# Nanobody substitutions against a Chromobacterium calcium-binding protein

Target, a calcium-binding protein from Chromobacterium (possibly one domain of it): AYWIEKVLFADGTEWKAQQMIYGQVLVGGNGNEVLSGGAGADTLRGGAGSDTYRFGRGDGVDLIQDSDGQQDVLEFDQGVNADQLWFRRQSNSLEVSVIGSADKVIVDNWFVGAANQLETIRAGDGKALAASQVQTLIDAMAGFNPPAAGQMSLPPDCQSVLQPVLAANWK

Starting nanobody binder, numbered sequentially rather than by an antibody scheme: QVQLQESGGGLVQAGGSLRLSCAASGSISGFLKITWYRQAPGKQREWVATMARTGSTVYASSVEGRFTLSRDNAKNTVYLQMNSLKPEDTAVYYCNLRTITDEYWGQGTQVTVSS

The two are predicted to dock like this:
Amino acid sequence: AYWIEKVLFADGTEWKAQQMIYGQVLVGGNGNEVLSGGAGADTLRGGAGSDTYRFGRGDGVDLIQDSDGQQDVLEFDQGVNADQLWFRRQSNSLEVSVIGSADKVIVDNWFVGAANQLETIRAGDGKALAASQVQTLIDAMAGFNPPAAGQMSLPPDCQSVLQPVLAANWK
Amino acid sequence: QVQLQESGGGLVQAGGSLRLSCAASGSISGFLKITWYRQAPGKQREWVATMARTGSTVYASSVEGRFTLSRDNAKNTVYLQMNSLKPEDTAVYYCNLRTITDEYWGQGTQVTVSS
């Protein structure tokens, strides 16, 4: 078994987990936190302040619950570039997948209202996507199936349609 | 604070093998994941391989089947076994360790693959 012995947040809040390889709920304080989940199905709540949620390969399926509407950022690890992310609506939530893998992050209730949206999504190549541009990517990608497991680049049939959309929206 | 030190790089002929080590100054049993990156001259740093805390591994398609991650928690060390090396694998290799709140980088080790 694996566990994290202690988590200390910027406002002095302390949280201890004993057996957390299969899922955790990580709750930030009122400061500007940087939160990462591990493997498993983690739930991340930054709380008040301007928070950064980190995600990338090997992180499994994580849920972000962010309701404060500050300047919150979803930041992908280096090597997870803008053209390696797949955007999809799942019920009222935003799903962002790393193509060819099972790694995805779900932003809870994104489509319920702007207060549940993260203001910026940053890819590992440094490009940023504003919340207002997310729907455009969802719409363009809805015309295609996501790349299959193990396919880590866009196939030619969707690349010619998607590449201009990515270039116009990721900055 | 954890410090990471890579070693095991060097000059090798194409088709050869090297084993890189990433030694941590503290326990790695509490990490979320460990990632190897590489950077060739004039190019952006690229992802090579990741080991999650569960032991699951994932590799970039350019190295799949040739590179293997492993770890030794008693020695606080992660290894990257690199087989069937190609000149395209020439780069500085960096070890990265992620915890819930922190990210640590090593200083890098040079791998040069000659034809």

All structures and binding effects here are model predictions, so experiments might show something different.

## Trial 1: K33->H/I100->N

Binder K33, in CDR1, forms salt bridges with target D59 and D77 and a hydrogen bond to the target's R57 backbone. I100, in CDR3, grazes target V7, V34 and S36. Is K33->H/I100->N positive, negative or null for predicted affinity?

Strongly negative, most likely, so the starting design remains the reference, meaning the best design so far. The variant cannot be placed reliably on the target, leaving its contacts unknown. Histidine, shorter and mostly uncharged, probably cannot replace lysine between the aspartates, though N100 may share the blame.

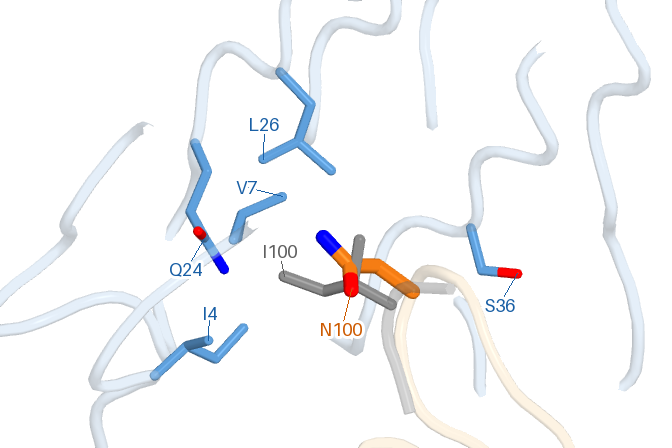
I100->N near target L26 and S36, with the variant laid onto the starting pose, the old side chain gray, the new one orange and target residues blue. The close-ups each come from a single predicted structure, whose polar contacts are dashed; the text counts only contacts that most of the models share.

## Trial 2: A52->P/E103->D

Binder A52, in CDR2, rests against target G58, while E103, in CDR3, forms a salt bridge with target R54. If A52->P/E103->D were the only difference from the reference, would binding remain the same?

No, it is predicted to increase, and both substitutions enter the reference. P52 lightly touches target A39 and G58, and D103 keeps the salt bridge. The pose shifts, and the binder's T99 backbone gains a hydrogen bond to target R54. Proline may stiffen its loop, or the shorter acid may draw CDR3 closer.

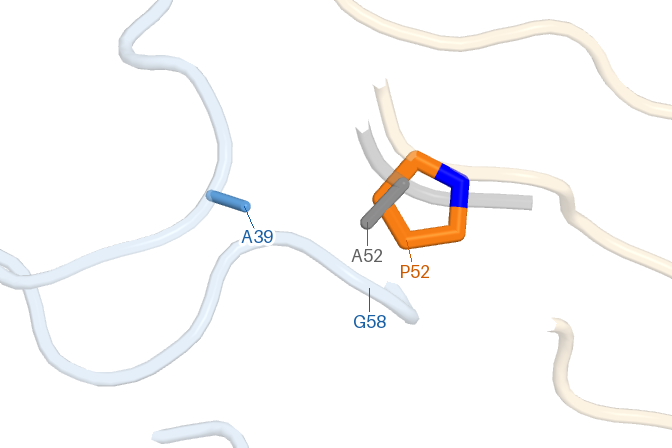
A52->P beside target A39 and G58.

## Trial 3: T54->V/T99->Y

Binder T54, in CDR2, skims target A39, and T99, in CDR3, hydrogen-bonds through its backbone to target R54. If T54->V/T99->Y were adopted, would it be worth keeping for binding?

Not especially; predicted binding barely changes, and the reference stands. V54 still skims target A39, and Y99 keeps the backbone bond. Neither side chain seems to do much at the interface, which would explain the tolerance.

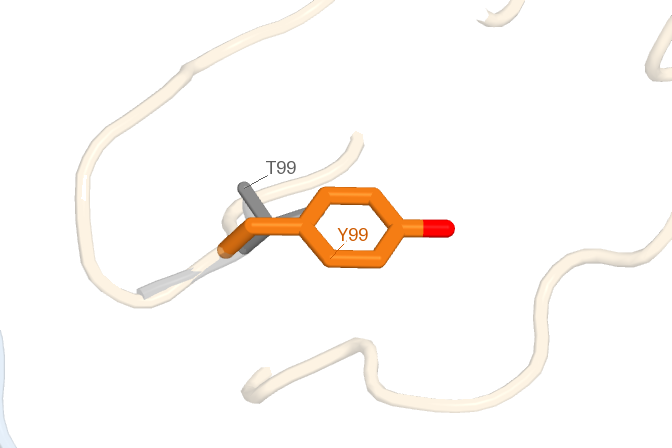
T99->Y, with no target residue close enough to be drawn.

## Trial 4: L32->R/D102->F

Binder L32, in CDR1, lies against target S36 and G38, and D102, in CDR3, just reaches target R54. Does L32->R/D102->F reduce the binder's affinity?

Yes, predicted affinity falls, and the pair is dropped. R32 lies along target G37 and G38 and forms a salt bridge with target D42, while F102 stays marginal. Binder T101 gains contact with target V7, but target R54 loses its packing with binder R98 and its bond to the T99 backbone. Those losses may outweigh the new charge pair.

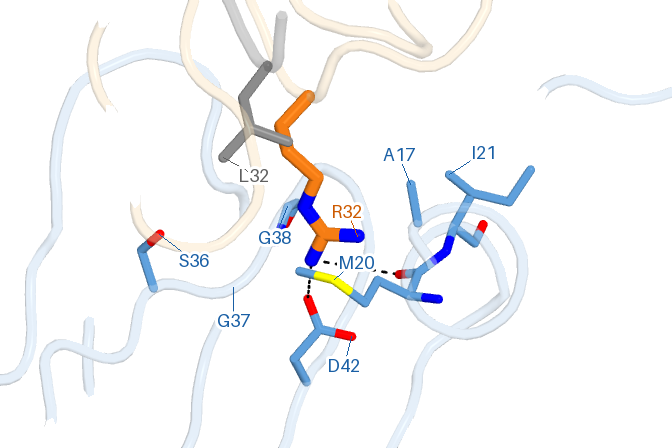
L32->R with target S36, G37, G38 and D42.

## Trial 5: R98->Q/D103->E

Binder R98, in CDR3, forms a salt bridge with target D77 and leans on target R54 despite their like charges. Binder D103 pairs with that same R54. If the reference acquired R98->Q/D103->E, which direction would binding move?

Downward, the model predicts, so neither is kept. Q98 offers target D77 only a hydrogen bond, and E103 hardly meets target R54. Losing the salt bridges is a plausible cause, though the cost cannot be divided between the substitutions.

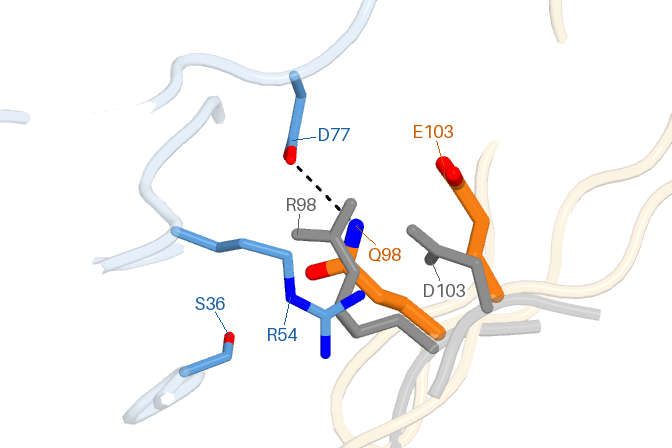
R98->Q/D103->E with target S36, R54 and D77.

## Trial 6: V58->L/I100->Y

Binder V58, in CDR2, has no lasting target contact. I100 sits against target L26, and its backbone hydrogen-bonds to target R54 and the target's S36 backbone. Does V58->L/I100->Y rate as positive, negative or null for affinity?

Positive, by prediction, and both join the reference. L58 reaches target R57, while Y100 stays against target L26 without the earlier backbone bonds. Leucine's extra length may close a gap, and the tyrosine ring may suit the hydrophobic L26, but neither effect is isolated.

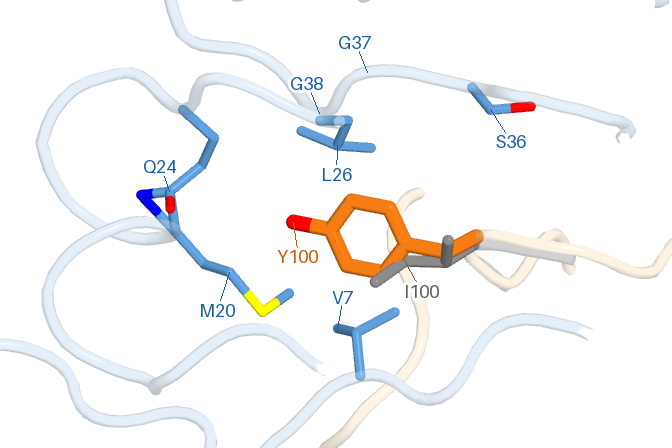
I100->Y near target Q24, L26 and S36.

## Trial 7: K33->N/T54->L

Binder K33 engages target D59, D77 and the R57 backbone, whereas T54 only brushes target A39. With K33->N/T54->L as the sole difference from the reference, would binding stay the same?

No, it is predicted to decrease sharply, and the reference holds. N33 manages only a hydrogen bond to target D59, and L54 settles against target A39. In a shifted pose, binder R98 leaves target R54 and gains a salt bridge with target D59, while Y100 meets target G37. These gains probably cannot replace lysine's charge between the aspartates.

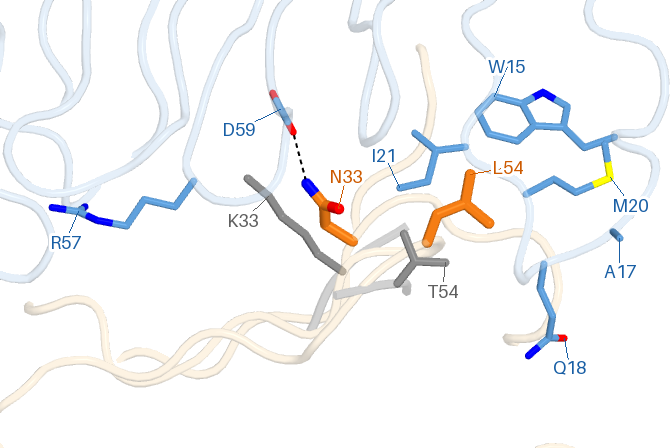
K33->N/T54->L with target M20, I21, R57 and D59.

## Trial 8: T50->N/Y100->W

Binder T50, in CDR2, has faint contact with target R57, and Y100 rests on target L26. Would T50->N/Y100->W be worth keeping for binding purposes?

No, modelled binding declines steeply, and both are discarded. Yet N50 hydrogen-bonds to the target's R57 backbone, and W100 spreads over target Q24, L26 and G37. These contacts do not explain the decline.

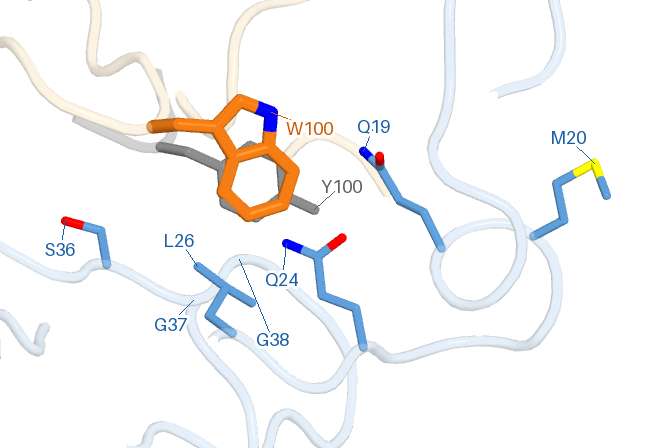
Y100->W near target Q24, L26 and G37.

## Trial 9: L32->M/T101->S

Binder L32 contacts target S36 and G38, while T101, in CDR3, grazes target L8, V34 and R54. Does L32->M/T101->S lower affinity for the target?

Yes, computed affinity drops, leaving the reference unchanged. M32 keeps only target G38, and S101 grazes only target R54, although the binder's Y100 backbone gains a hydrogen bond to target S36. Branched leucine may fit this loop better than flexible methionine, and threonine's lost methyl group could also matter.

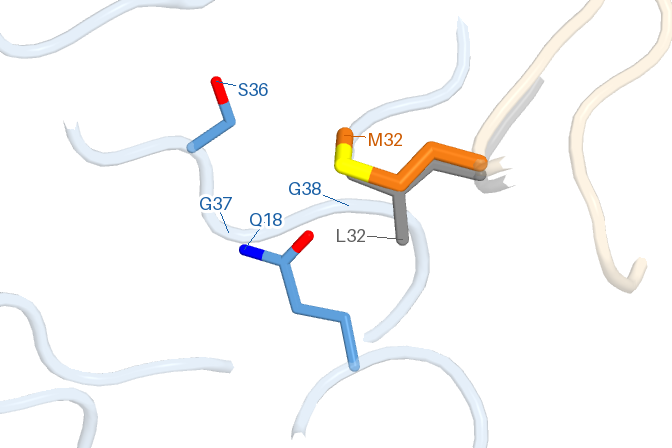
L32->M beside target S36, G37 and G38.

## Trial 10: K33->R/D103->E

Binder K33 bridges target D59 and D77 and bonds to the target's R57 backbone, while binder D103 pairs with target R54. Supposing the reference took on K33->R/D103->E, which way would binding move?

Far downward, according to the prediction, so neither is carried forward. R33 keeps the salt bridges but loses the backbone bond, and E103 has no stable target contact. Binder Y100 gains contacts with target I4 and S36. Both substitutions preserve charge, so length and shape appear to matter at one or both positions.

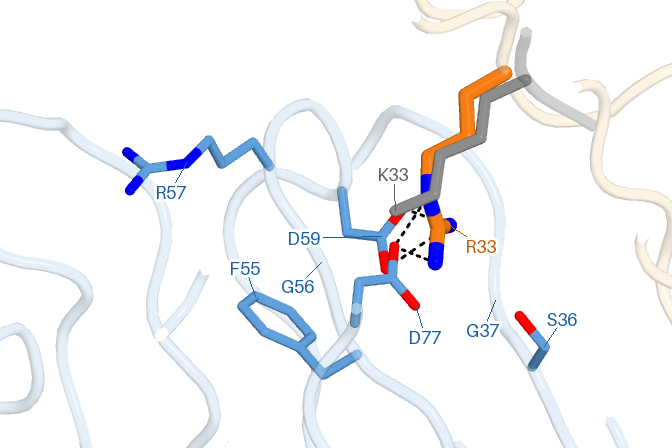
K33->R with target R57, D59 and D77.

## Trial 11: R98->L/Y100->R

Binder R98 pairs with target D77 and lies against target R54, and Y100 contacts target L26. Is R98->L/Y100->R positive, negative or null for expected affinity?

Strongly negative, most likely, and the reference stays. L98 only brushes target S36 and R54. R100 keeps contact with target L26 and hydrogen-bonds to target Q24, but that probably cannot offset the missing salt bridge to target D77.

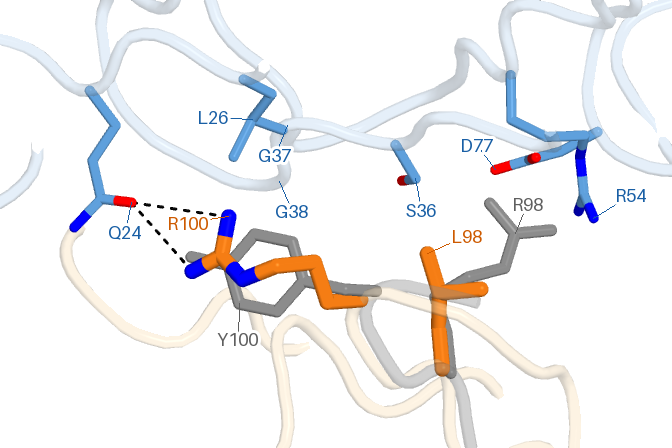
R98->L/Y100->R with target Q24, L26, R54 and D77.

## Trial 12: P52->A/Y100->I

Binder P52 sits against target G58, and Y100 against target L26. If P52->A/Y100->I, which restores both starting residues, were the only difference from the reference, would binding remain the same?

No, it is expected to decrease, so P52 and Y100 stay. A52 only skims target A39 and G58. I100 keeps contact with target L26 and makes backbone hydrogen bonds to target S36, while binder K33 and R98 gain packing against target D59 and S36, respectively. A decline despite these gains suggests that proline's rigidity, tyrosine's ring or both are useful.

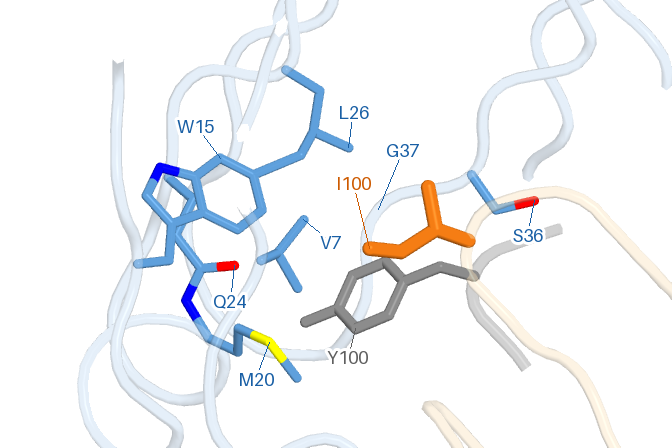
Y100->I near target Q24, L26 and S36.

## Trial 13: R53->L/T54->W

In the reference's CDR2, R53 makes no persistent target contact and T54 just reaches target A39. If R53->L/T54->W were adopted, would it earn its place?

Not especially; computed binding is about the same, and the pair is not kept. L53 is likewise disengaged, while W54 lies across target M20, I21 and A39. That added contact brings no evident net gain, suggesting that this patch contributes little.

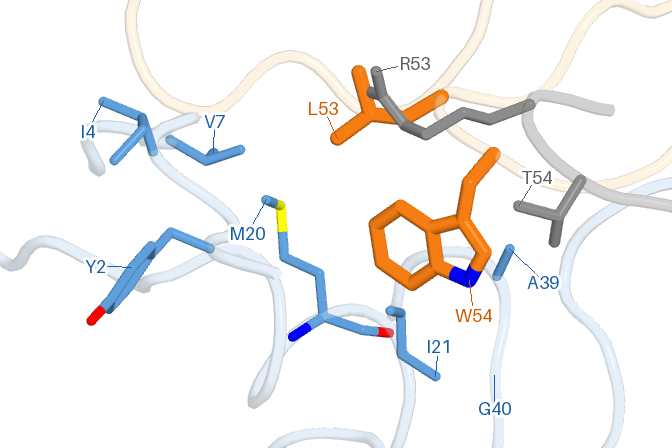
R53->L/T54->W with target M20, I21 and A39.

## Trial 14: R98->L/Y100->K

Binder R98 has its salt bridge to target D77 and its contact with target R54, while Y100 leans on target L26. Does R98->L/Y100->K reduce the binder's affinity?

Yes, the predicted reduction is large, and the reference is retained. L98 scarcely meets target S36 and R54, and K100 trades target L26 for glancing contacts with target Q24, V34, L35 and S36. Losing both a charge pair and hydrophobic packing is the likely cost.

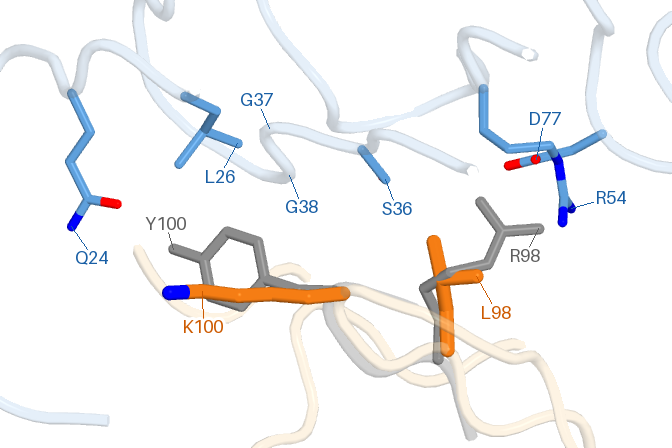
R98->L/Y100->K with target Q24, L26, S36, R54 and D77.

## Trial 15: P52->R/T54->F

Binder P52 rests on target G58, and T54 lightly touches target A39. If the reference acquired P52->R/T54->F, where would predicted binding go?

Downward, most likely, so both are set aside. R52 contacts target A39 and G58 and hydrogen-bonds to the G58 backbone, while F54 finds no steady partner. Binder A60 gains contact with target M152, but binder L58 loses target R57. Removing proline may change how CDR2 sits, at a cost the new bond does not repay.

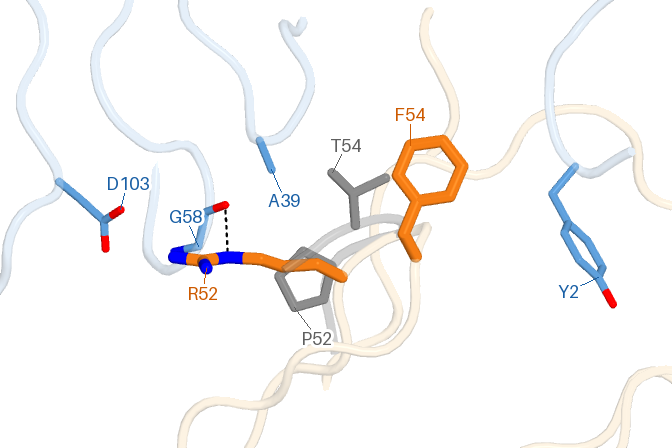
P52->R/T54->F near target A39 and G58.

## Trial 16: R98->L/Y100->I

Binder R98 engages target D77 and R54, and Y100 covers target L26. Would R98->L/Y100->I count as positive, negative or null for affinity?

Strongly negative in the model, and the reference stands. L98 again grazes target S36 and R54, and I100 contacts target I4 instead of L26. Leucine at 98 fares badly alongside arginine, lysine or isoleucine at 100, which points to the loss of R98, although it is never changed alone.

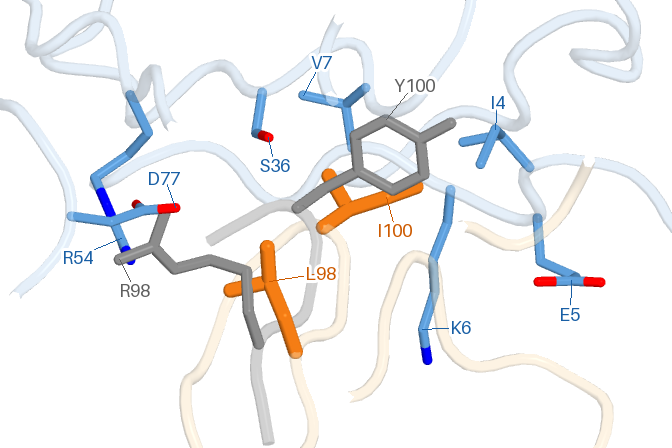
R98->L/Y100->I with target I4, S36, R54 and D77.

## Trial 17: P52->Q/D102->Q

Binder P52 lies against target G58, and D102 makes slight contact with target R54. If only P52->Q/D102->Q separated a design from the reference, would binding be the same?

No, it is predicted to decrease, and neither is adopted. Q52 contacts target A39 and G58 and bonds to the G58 backbone, while Q102 stays marginal. Binder L32 gains target G37, but binder L58 loses target R57, and framework Y37 loses its hydrogen bond to the target's Q78 backbone. As with arginine at 52, a local gain seems to come with a poorer fit elsewhere.

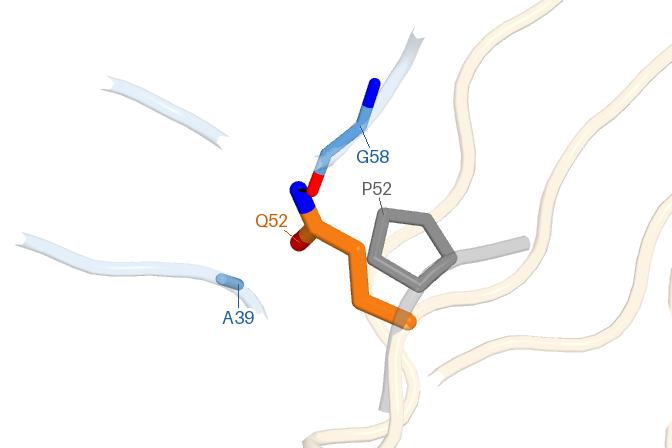
P52->Q beside target A39 and G58.

## The final design: A52->P/V58->L/I100->Y/E103->D

The best design overall is the reference from trial 6, which is predicted to bind far better than the start and has a confidently modelled interface.

Its sequence: QVQLQESGGGLVQAGGSLRLSCAASGSISGFLKITWYRQAPGKQREWVATMPRTGSTLYASSVEGRFTLSRDNAKNTVYLQMNSLKPEDTAVYYCNLRTYTDDYWGQGTQVTVSS

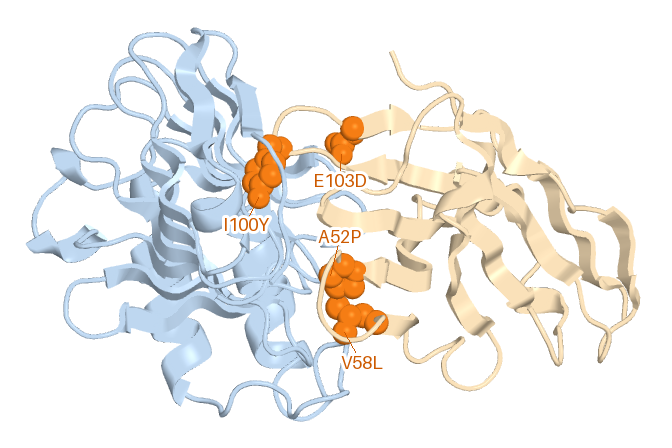
The whole final complex, with the target pale blue, the binder pale orange and the side chains from A52->P/V58->L/I100->Y/E103->D as orange spheres.

## What does this target want from a binder?

The predictions favor a closely fitted set of charges: binder K33 between target D59 and D77 and bonded to the target's R57 backbone, binder R98 paired with target D77, and the short acid D103 facing target R54.

Around these, they favor binder L32 against target S36 and G38, a rigid P52 at target G58, L58 reaching target R57, and the Y100 ring on target L26. The binder's framework contributes too, with Y37 and W105 at target Q78 and W47 at target R57 and M152. Binder positions 53, 54 and 99 appear more tolerant, the last because it bonds through its backbone.

Since the substitutions come in pairs, each single-position preference is an inference. The predictions argue against replacing K33, even with arginine, removing the charge at 98, lengthening D103, or exchanging L32, P52 or Y100 for the alternatives tried. They favor preserving the central salt bridges and the fit around them over adding contacts at their expense.